# Interface mutations in a minibinder against a Sorangium phenazine biosynthesis protein

The starting design is a 71-residue minibinder that rests two helices against its target, a phenazine biosynthesis protein from Sorangium. All structures and binding effects are computed rather than measured.

Target sequence: MDHRSPQSPPHASPQSPPLDAAQALDALLSLVGRDLERWLDLFADDAIVEFPYAPALGAPALLEGKAAIRGHFEGILERFRDLSFRGVRRYLTTDPDVALAELHGSAVILPAGTRYEQDYVLLIATRDGKVVRYREYWNPAAVLEAFGRDLYTHVDAPAGASTDAPANAPSSADRAVTR

Starting design: MLSESERSNLRRFVSVFRRFVRRYLEARGLSLSDDAFRKAFLPLLPRFQPFARIWFPDVSEEELFRLLMEE

Predicted starting complex, target first:
């Protein structure tokens, strides 16, 4: 009796067919920020992650292979506190190997404690039950807005070098600016 | 050591944030020369580095400082 090499997934008892894109999307969303190793196991070895809007910030647009994907997302999890997602909406496509989601993410960026809010569109593609493409659209302006909100709370510090103002002149109420 | 492509990306990243901060200060009536602006931006490095490390995980404040001075 010739037994074909099993490609059984380790996760589900009687796991018969490979995950389609909708099932893979659900698994990705259930694991993100909670179990990085199981999240990474959803990816094919040759998977890519794409960030189509990242170049607007000068940030890289592409990660190739699991090692690069692991490194990036390990870094995210080390730098983000209270990472959470809400408002998840799932979309099927005419291709059973392609699915999309919309979701909102929030986190606190360490060590500064800056609050970060972002809206995502996530497109995934699967092959043989594994994710081969993970395309994450996010808004570069939300990154700048998060930094600007942090900057706004400290606006006096960058301009707060001491200054010598003449005595008895009309005063700008200690808006002293030293340059 | 960063590759040439990675260094180019990091320069663009720094430039985007420099321009944002300049516009933010200009909206508050602070139109600074480039040198004065760079000096005003330096105290922001501890808050800027965590944003930069999202995409450039090994970047130091020293490297960001050097890039700010290059324009």
């Amino acid at each position: 009796m010739d037994h074909r090499s099993p490609q059984s997934p380790p996760h589900a008892s009687p796991q018969s067919p490979p995950l389609d894109a909708a099932q893979a999307l659900d698994a990705l969303l259930s694991l993100v920020g909670r179990d990085l190793e199981r999240w990474l196991d959803l990816f094919a070895d040759d998977a890519i992650v794409e960030f189509p809007y990242a170049p607007a910030l000068g940030a890289p647009a592409l990660l190739e292979g699991k090692a690069a994907i692991r490194g990036h997302f390990e870094g995210i999890l080390e730098r983000f506190r209270d990472l959470s997602f809400r408002g998840v909406r799932r979309y099927l496509t005419t291709d059973p190997d392609v699915a999309l989601a919309e979701l909102h993410g929030s986190a606190v960026i360490l060590p500064a404690g800056t609050r970060y809010e972002q809206d995502y569109v996530l497109l995934i593609a699967t092959r043989d039950g594994k994710v081969v493409r993970y395309r994450e659209y996010w808004n570069p302006a939300a990154v700048l807005e998060a930094f600007g909100r942090d900057l706004y709370t400290h606006v006096d510090a960058p301009a707060g070098a001491s200054t010598d103002a003449p005595a008895n002149a009309p005063s700008s109420a200690d808006r002293a600016v030293t340059r | 050591m960063l590759s040439e492509s990675e260094r180019s990306n990091l320069r663009r990243f720094v430039s985007v944030f420099r321009r944002f901060v300049r516009r933010y200060l200009e909206a508050r009536g602070l139109s600074l020369s480039d040198d004065a602006f760079r000096k005003a931006f330096l105290p922001l490095l501890p808050r800027f580095q965590p944003f930069a490390r999202i995409w450039f995980p090994d970047v130091s404040e020293e490297e960001l400082f050097r890039l700010l001075m290059e324009e």

On the binder's first helix, Arg12, Phe13 and Val16 meet target Leu57 and Gly58, while Phe17, Phe20, Val21 and Tyr24 cover a hydrophobic stretch including target Leu144, Phe147 and Leu151. On the second, Arg47 forms a salt bridge with target Asp150, Phe51 reaches target Ile109, Val143 and Phe147, and Trp55 lies against target Ala59, Pro60 and Trp138. Each design is built from the best so far, the incumbent, and compared with it.

## 1. Position 12

With arginine 12 to lysine, the binder may well bind the target more avidly, by prediction. Lys12 keeps the contact with target Gly58 and adds a hydrogen bond to the backbone of Pro55, which may explain the gain, although the pose also shifts. This design becomes the incumbent.

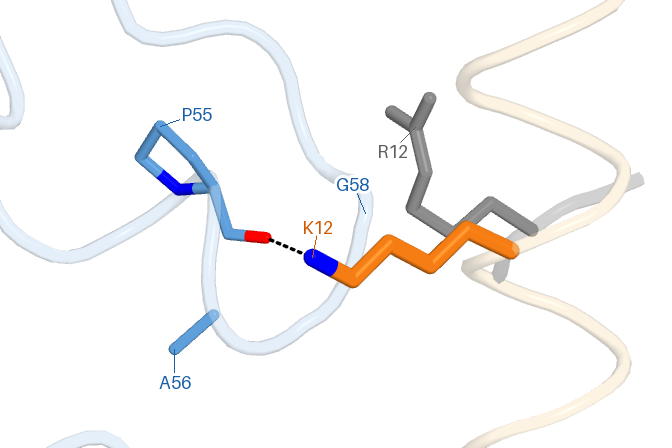
Arginine 12 (gray) to lysine (orange), with target Pro55, Ala56 and Gly58 (blue). Here and below, any dashes link polar atoms that lie close in one sampled model; the text goes by what most predictions agree on, which may be fewer bonds.

## 2. Positions 47, 48 and 50

Carrying arginine 47 to asparagine, phenylalanine 48 to isoleucine and proline 50 to methionine, the binder is predicted to bind far worse than the incumbent. In a shifted pose, residue 47 trades target His154 for Ala112, Thr114 and Phe147, residue 48 moves from target Leu151 to Phe147, and Met50 reaches target Arg79. These contacts do not explain the loss.

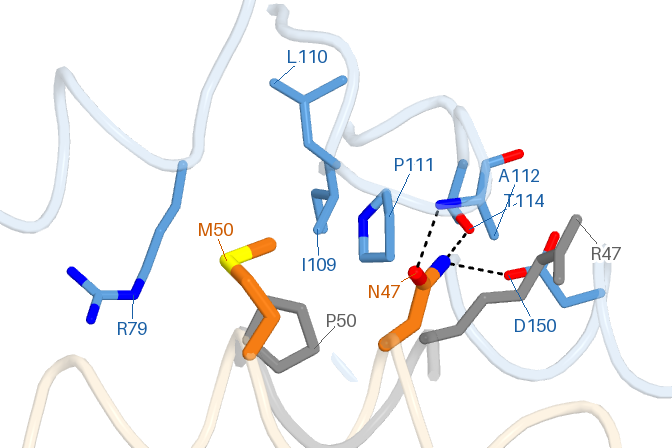
Arginine 47 to asparagine and proline 50 to methionine, overlaid on the new pose near target Arg79, Ala112 and Thr114.

## 3. Positions 12, 47 and 50

The variant with lysine 12 to isoleucine, arginine 47 to serine and proline 50 to aspartate probably binds far worse, as modelled. The hydrogen bonds to target Pro55 and His154 disappear and the binder sits differently, with Ile12 against target Tyr91 and Ser47 bonded to target Arg135 and Tyr137. The relocation suggests that the original fit is disrupted.

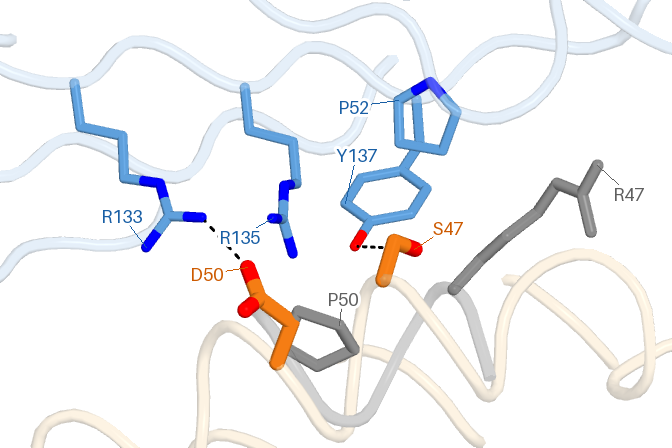
Arginine 47 to serine and proline 50 to aspartate, overlaid on the new pose near target Pro52, Arg135 and Tyr137.

## 4. Position 47

The arginine 47 to asparagine variant's predicted affinity sinks below the incumbent's. Arg47 hydrogen-bonds to target His154, whereas Asn47 only touches target Ala112. In this setting, the shorter side chain apparently finds no replacement polar partner.

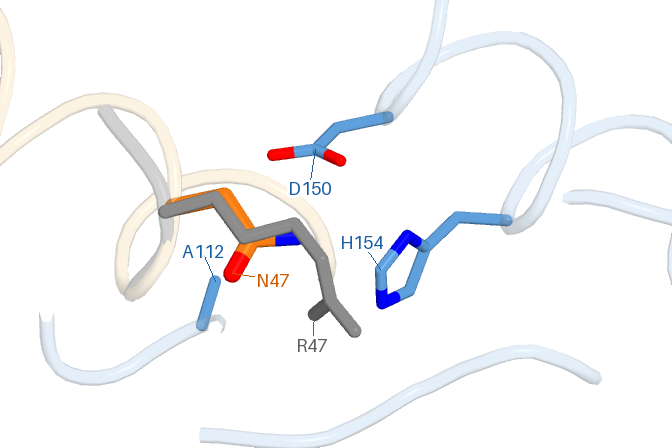
Arginine 47 to asparagine, overlaid on the new pose near target Ala112, Asp150 and His154.

## 5. Position 44

Consider leucine 44 to lysine: relative to the incumbent, computed affinity is lowered. On the second helix, Leu44 contacts target Leu151, His154 and Val155, and lysine keeps only the first two. A charged tip probably suits this largely nonpolar patch poorly.

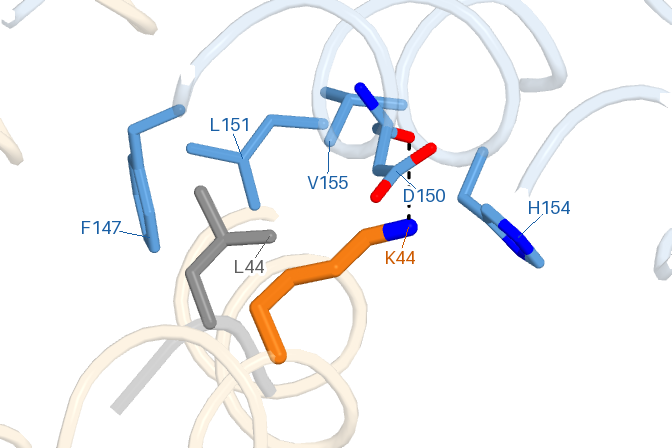
Leucine 44 to lysine, with target Leu151, His154 and Val155.

## 6. Positions 16, 17 and 42

The variant with valine 16 to isoleucine, phenylalanine 17 to methionine and leucine 42 to aspartate is expected to bind less avidly than the incumbent. Residue 16 keeps target Leu57 but loses Leu144, while Met17 retains target Leu144 and Phe147. Residue 42 makes no lasting target contact in either form, so any effect there is presumably indirect. No one mutation can be blamed.

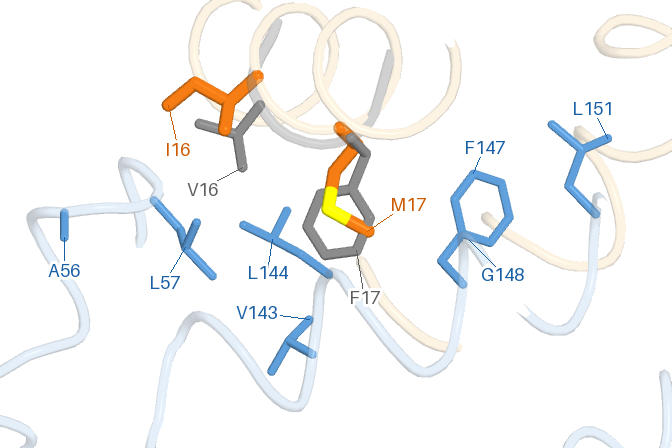
Valine 16 to isoleucine and phenylalanine 17 to methionine, with target Leu57, Leu144 and Phe147.

## 7. Positions 20, 40 and 54

With phenylalanine 20 to leucine, alanine 40 to methionine and isoleucine 54 to glutamate, the binder is predicted to bind far less avidly. It cannot be placed reliably on the target. In the incumbent, Phe20 spans target Leu144, Glu145, Gly148 and Tyr152, Ile54 meets target His72, Gly75 and Ile76, and Ala40 lies outside the interface. Shrinking one hydrophobic contact while charging another may loosen both helices' hold.

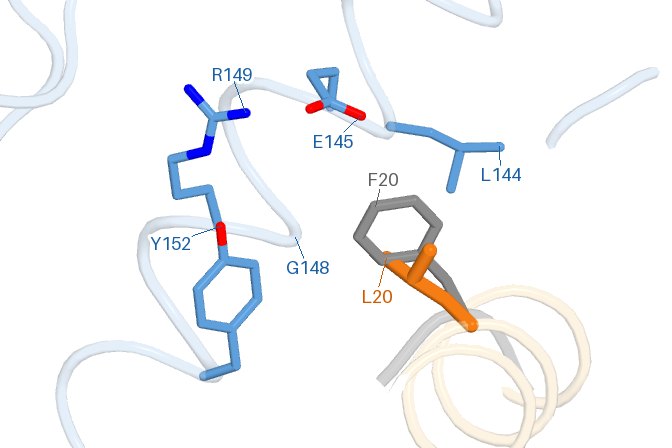
Phenylalanine 20 to leucine, overlaid on the earlier pose near target Leu144, Gly148 and Tyr152.

## 8. Position 13

Carrying phenylalanine 13 to tyrosine, the binder binds worse than the incumbent in the prediction. The ring moves from target Gly58 to Leu57, and in the shifted pose Val16 loses target Leu57 and Arg47 loses its packing against target His154. Accommodating the hydroxyl seems to cost contacts elsewhere.

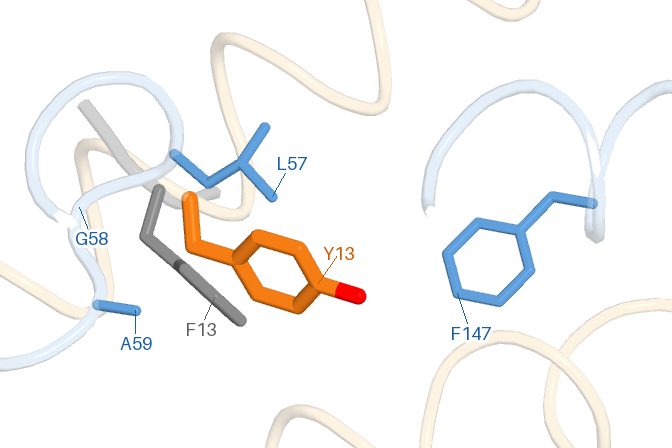
Phenylalanine 13 to tyrosine, with target Leu57, Gly58 and Phe147.

## 9. Position 20

The phenylalanine 20 to tryptophan variant probably binds worse, as computed. Trp20 retains target Leu144, Glu145 and Gly148 but loses Tyr152, which binder Leu25 now touches. The larger ring may fit less neatly along this target helix.

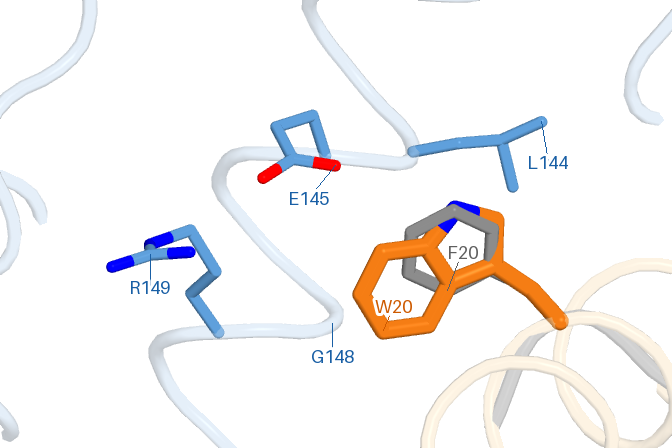
Phenylalanine 20 to tryptophan, overlaid on the new pose near target Leu144, Glu145 and Gly148.

## 10. Positions 43, 47 and 48

With proline 43 to alanine, arginine 47 to asparagine and phenylalanine 48 to alanine, predicted affinity rises above the incumbent's. The pose shifts, and residue 47 leaves target His154 to hydrogen-bond with Thr114 and the backbone of Ala146, Phe147 and Arg149. Residue 48 moves from target Leu151 to Phe147, residue 43 remains off the target, and Lys12 loses its bond to target Pro55.

Since Asn47 alone is unfavorable, the alanines probably let the second helix settle where the short amide finds partners. All three mutations are carried forward.

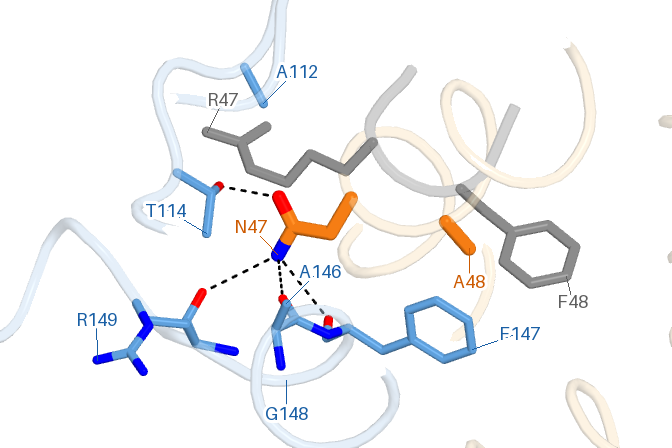
Arginine 47 to asparagine and phenylalanine 48 to alanine, overlaid on the new pose near target Thr114, Ala146 and Phe147.

## 11. Position 16

Consider valine 16 to isoleucine: computed affinity is neither appreciably raised nor lowered. Both side chains touch target Leu57. The pose shifts, and new first-helix contacts with target Leu151 may offset those that binder Asn47 loses. The incumbent stays.

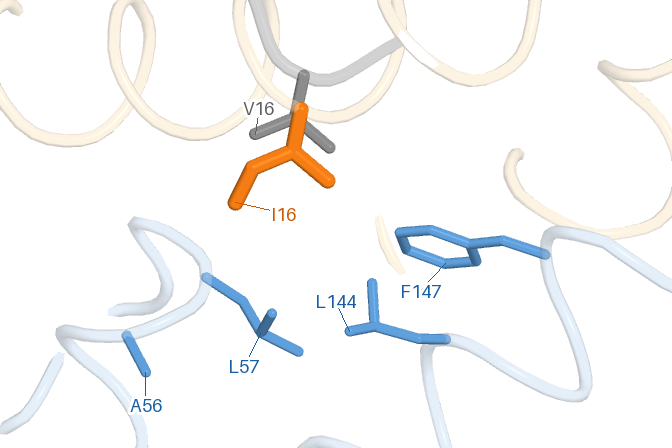
Valine 16 to isoleucine, overlaid on the new pose near target Leu57 and Leu144.

## 12. Position 50

The proline 50 to serine variant is expected to bind far less avidly than the incumbent. Pro50 rests against target Arg79 and Ile109, and serine exchanges these for a hydrogen bond to the backbone of target Leu110. The pose shifts, taking binder Phe13 and Phe20 off target Phe147. The nonpolar ring plausibly helps to seat the binder.

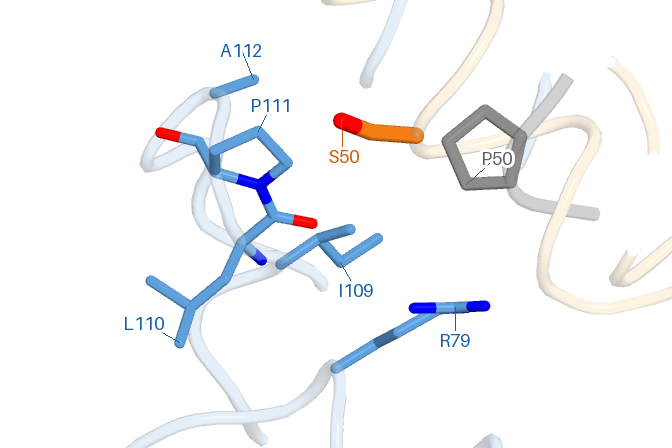
Proline 50 to serine, with target Arg79, Ile109 and Leu110.

## 13. Positions 12, 13 and 50

With lysine 12 to arginine, phenylalanine 13 to leucine and proline 50 to glutamate, the modelled binder may well bind far less avidly. No dependable pose emerges. In the incumbent, Lys12 touches target Gly58, Phe13 target Phe147, and Pro50 target Arg79 and Ile109. Another polar residue at 50 is a plausible cause, but its effect is not isolated.

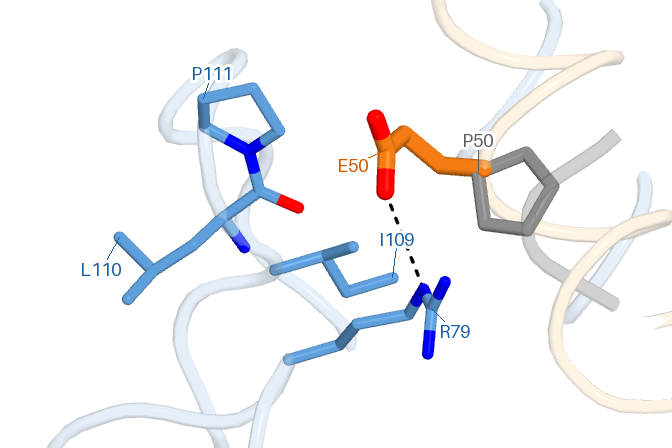
Proline 50 to glutamate, with target Arg79, Ile109 and Leu110.

## 14. Positions 47, 50 and 53

Carrying asparagine 47 to arginine, proline 50 to isoleucine and arginine 53 to lysine, the binder is predicted to bind much like the incumbent, which stays. Arg47 keeps hydrogen bonds to the backbone of target Phe147 and Arg149 but loses those to Thr114 and Ala146. Ile50 retains proline's partners and adds target Leu110, Pro111 and Ala112, while Lys53 touches target Arg79 without the close approach of like charges. Gains and losses may cancel, and proline itself appears replaceable.

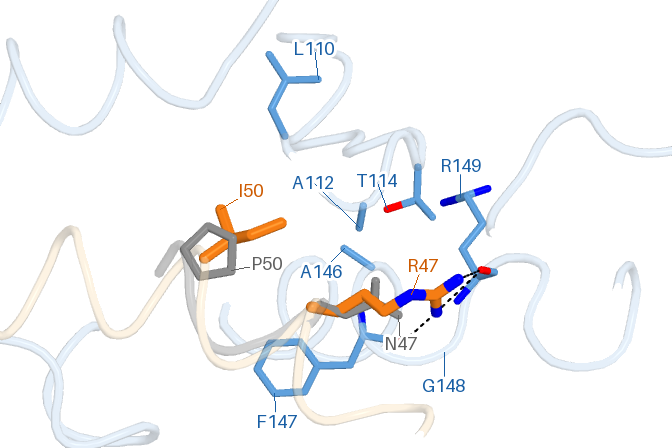
Asparagine 47 to arginine and proline 50 to isoleucine, with target Leu110, Ala112 and Phe147.

## 15. Position 55

The tryptophan 55 to isoleucine variant probably binds far worse, by prediction. Trp55 bridges target Leu57, Ala59, Pro60 and Trp138, whereas isoleucine reaches only Ala59 and Pro60, and the pose shifts. The broad indole seems necessary to fill this site.

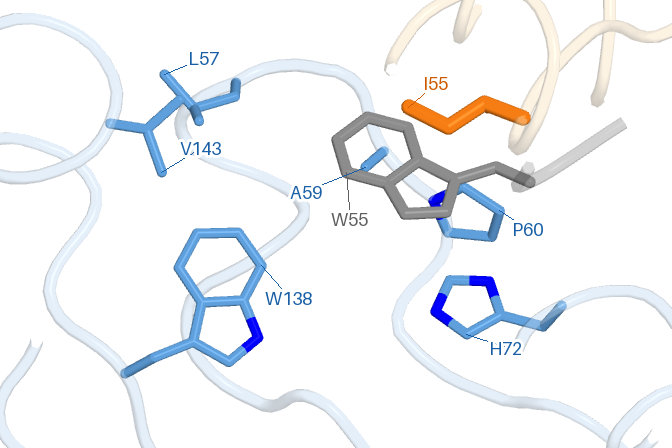
Tryptophan 55 to isoleucine, with target Leu57, Ala59, Pro60 and Trp138.

## 16. Positions 17, 30 and 44

With phenylalanine 17 to methionine, leucine 30 to arginine and leucine 44 to valine, computed affinity rises above the incumbent's. Met17 keeps target Phe147, and loop residue 30, previously clear of the target, grazes its Val155. Where Leu44 only brushes the surface, Val44 sits against target Phe147 and Leu151. Binder Tyr24 also gains a hydrogen bond to the backbone of target Leu151. Closer packing here may outweigh the backbone bonds that binder Asn47 loses, though no mutation is isolated. All three are kept.

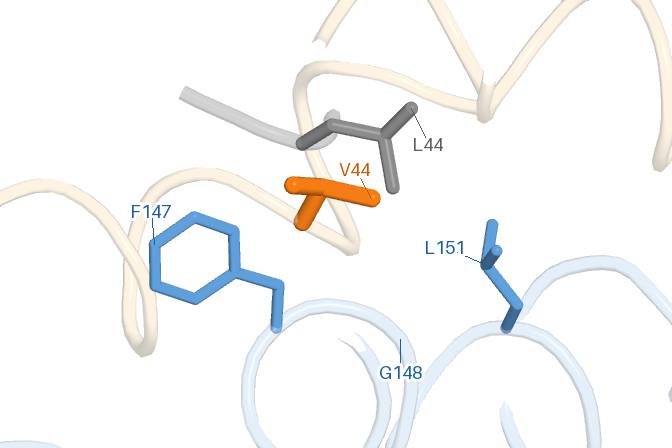
Leucine 44 to valine, with target Phe147, Gly148 and Leu151.

## What the predictions favor

Design 16 is the best overall and is predicted to bind far better than the start. It carries Lys12, Met17, Arg30, Ala43, Val44, Asn47 and Ala48.

Final sequence: MLSESERSNLRKFVSVMRRFVRRYLEARGRSLSDDAFRKAFLAVLPNAQPFARIWFPDVSEEELFRLLMEE

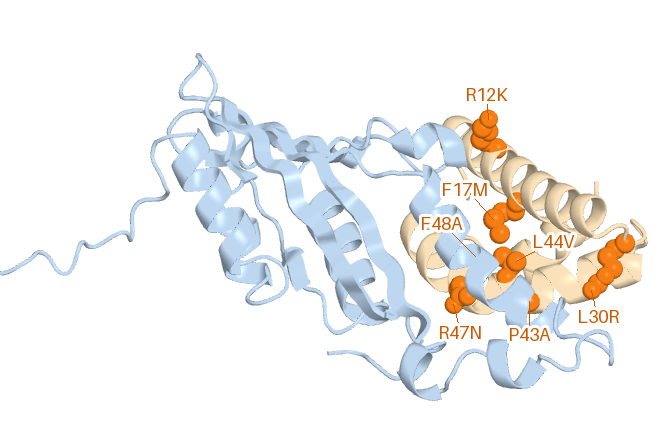
The final complex, with the target pale blue, the binder pale orange and side chains that differ from the start as orange spheres.

The predictions favor a hydrophobic face around target Phe147, supplied by binder Phe13, Met17, Val44, Ala48, Phe51 and Trp55, with Phe20 against target Leu144 and Ile54 against target Ile76. They prefer a large aromatic at binder position 55, phenylalanine at 13 and 20, a nonpolar residue at 50, and lysine over arginine at 12. Binder Asn47 supplies hydrogen bonds to target Thr114, Asp150 and the Ala146 backbone, but is favored only alongside alanines at 43 and 48.

Single mutations argue against tyrosine at binder position 13, tryptophan at 20, lysine at 44 and, most strongly, serine at 50 and isoleucine at 55. The predictions also disfavor acidic residues at 50 and 54, although that evidence comes only from combined mutations.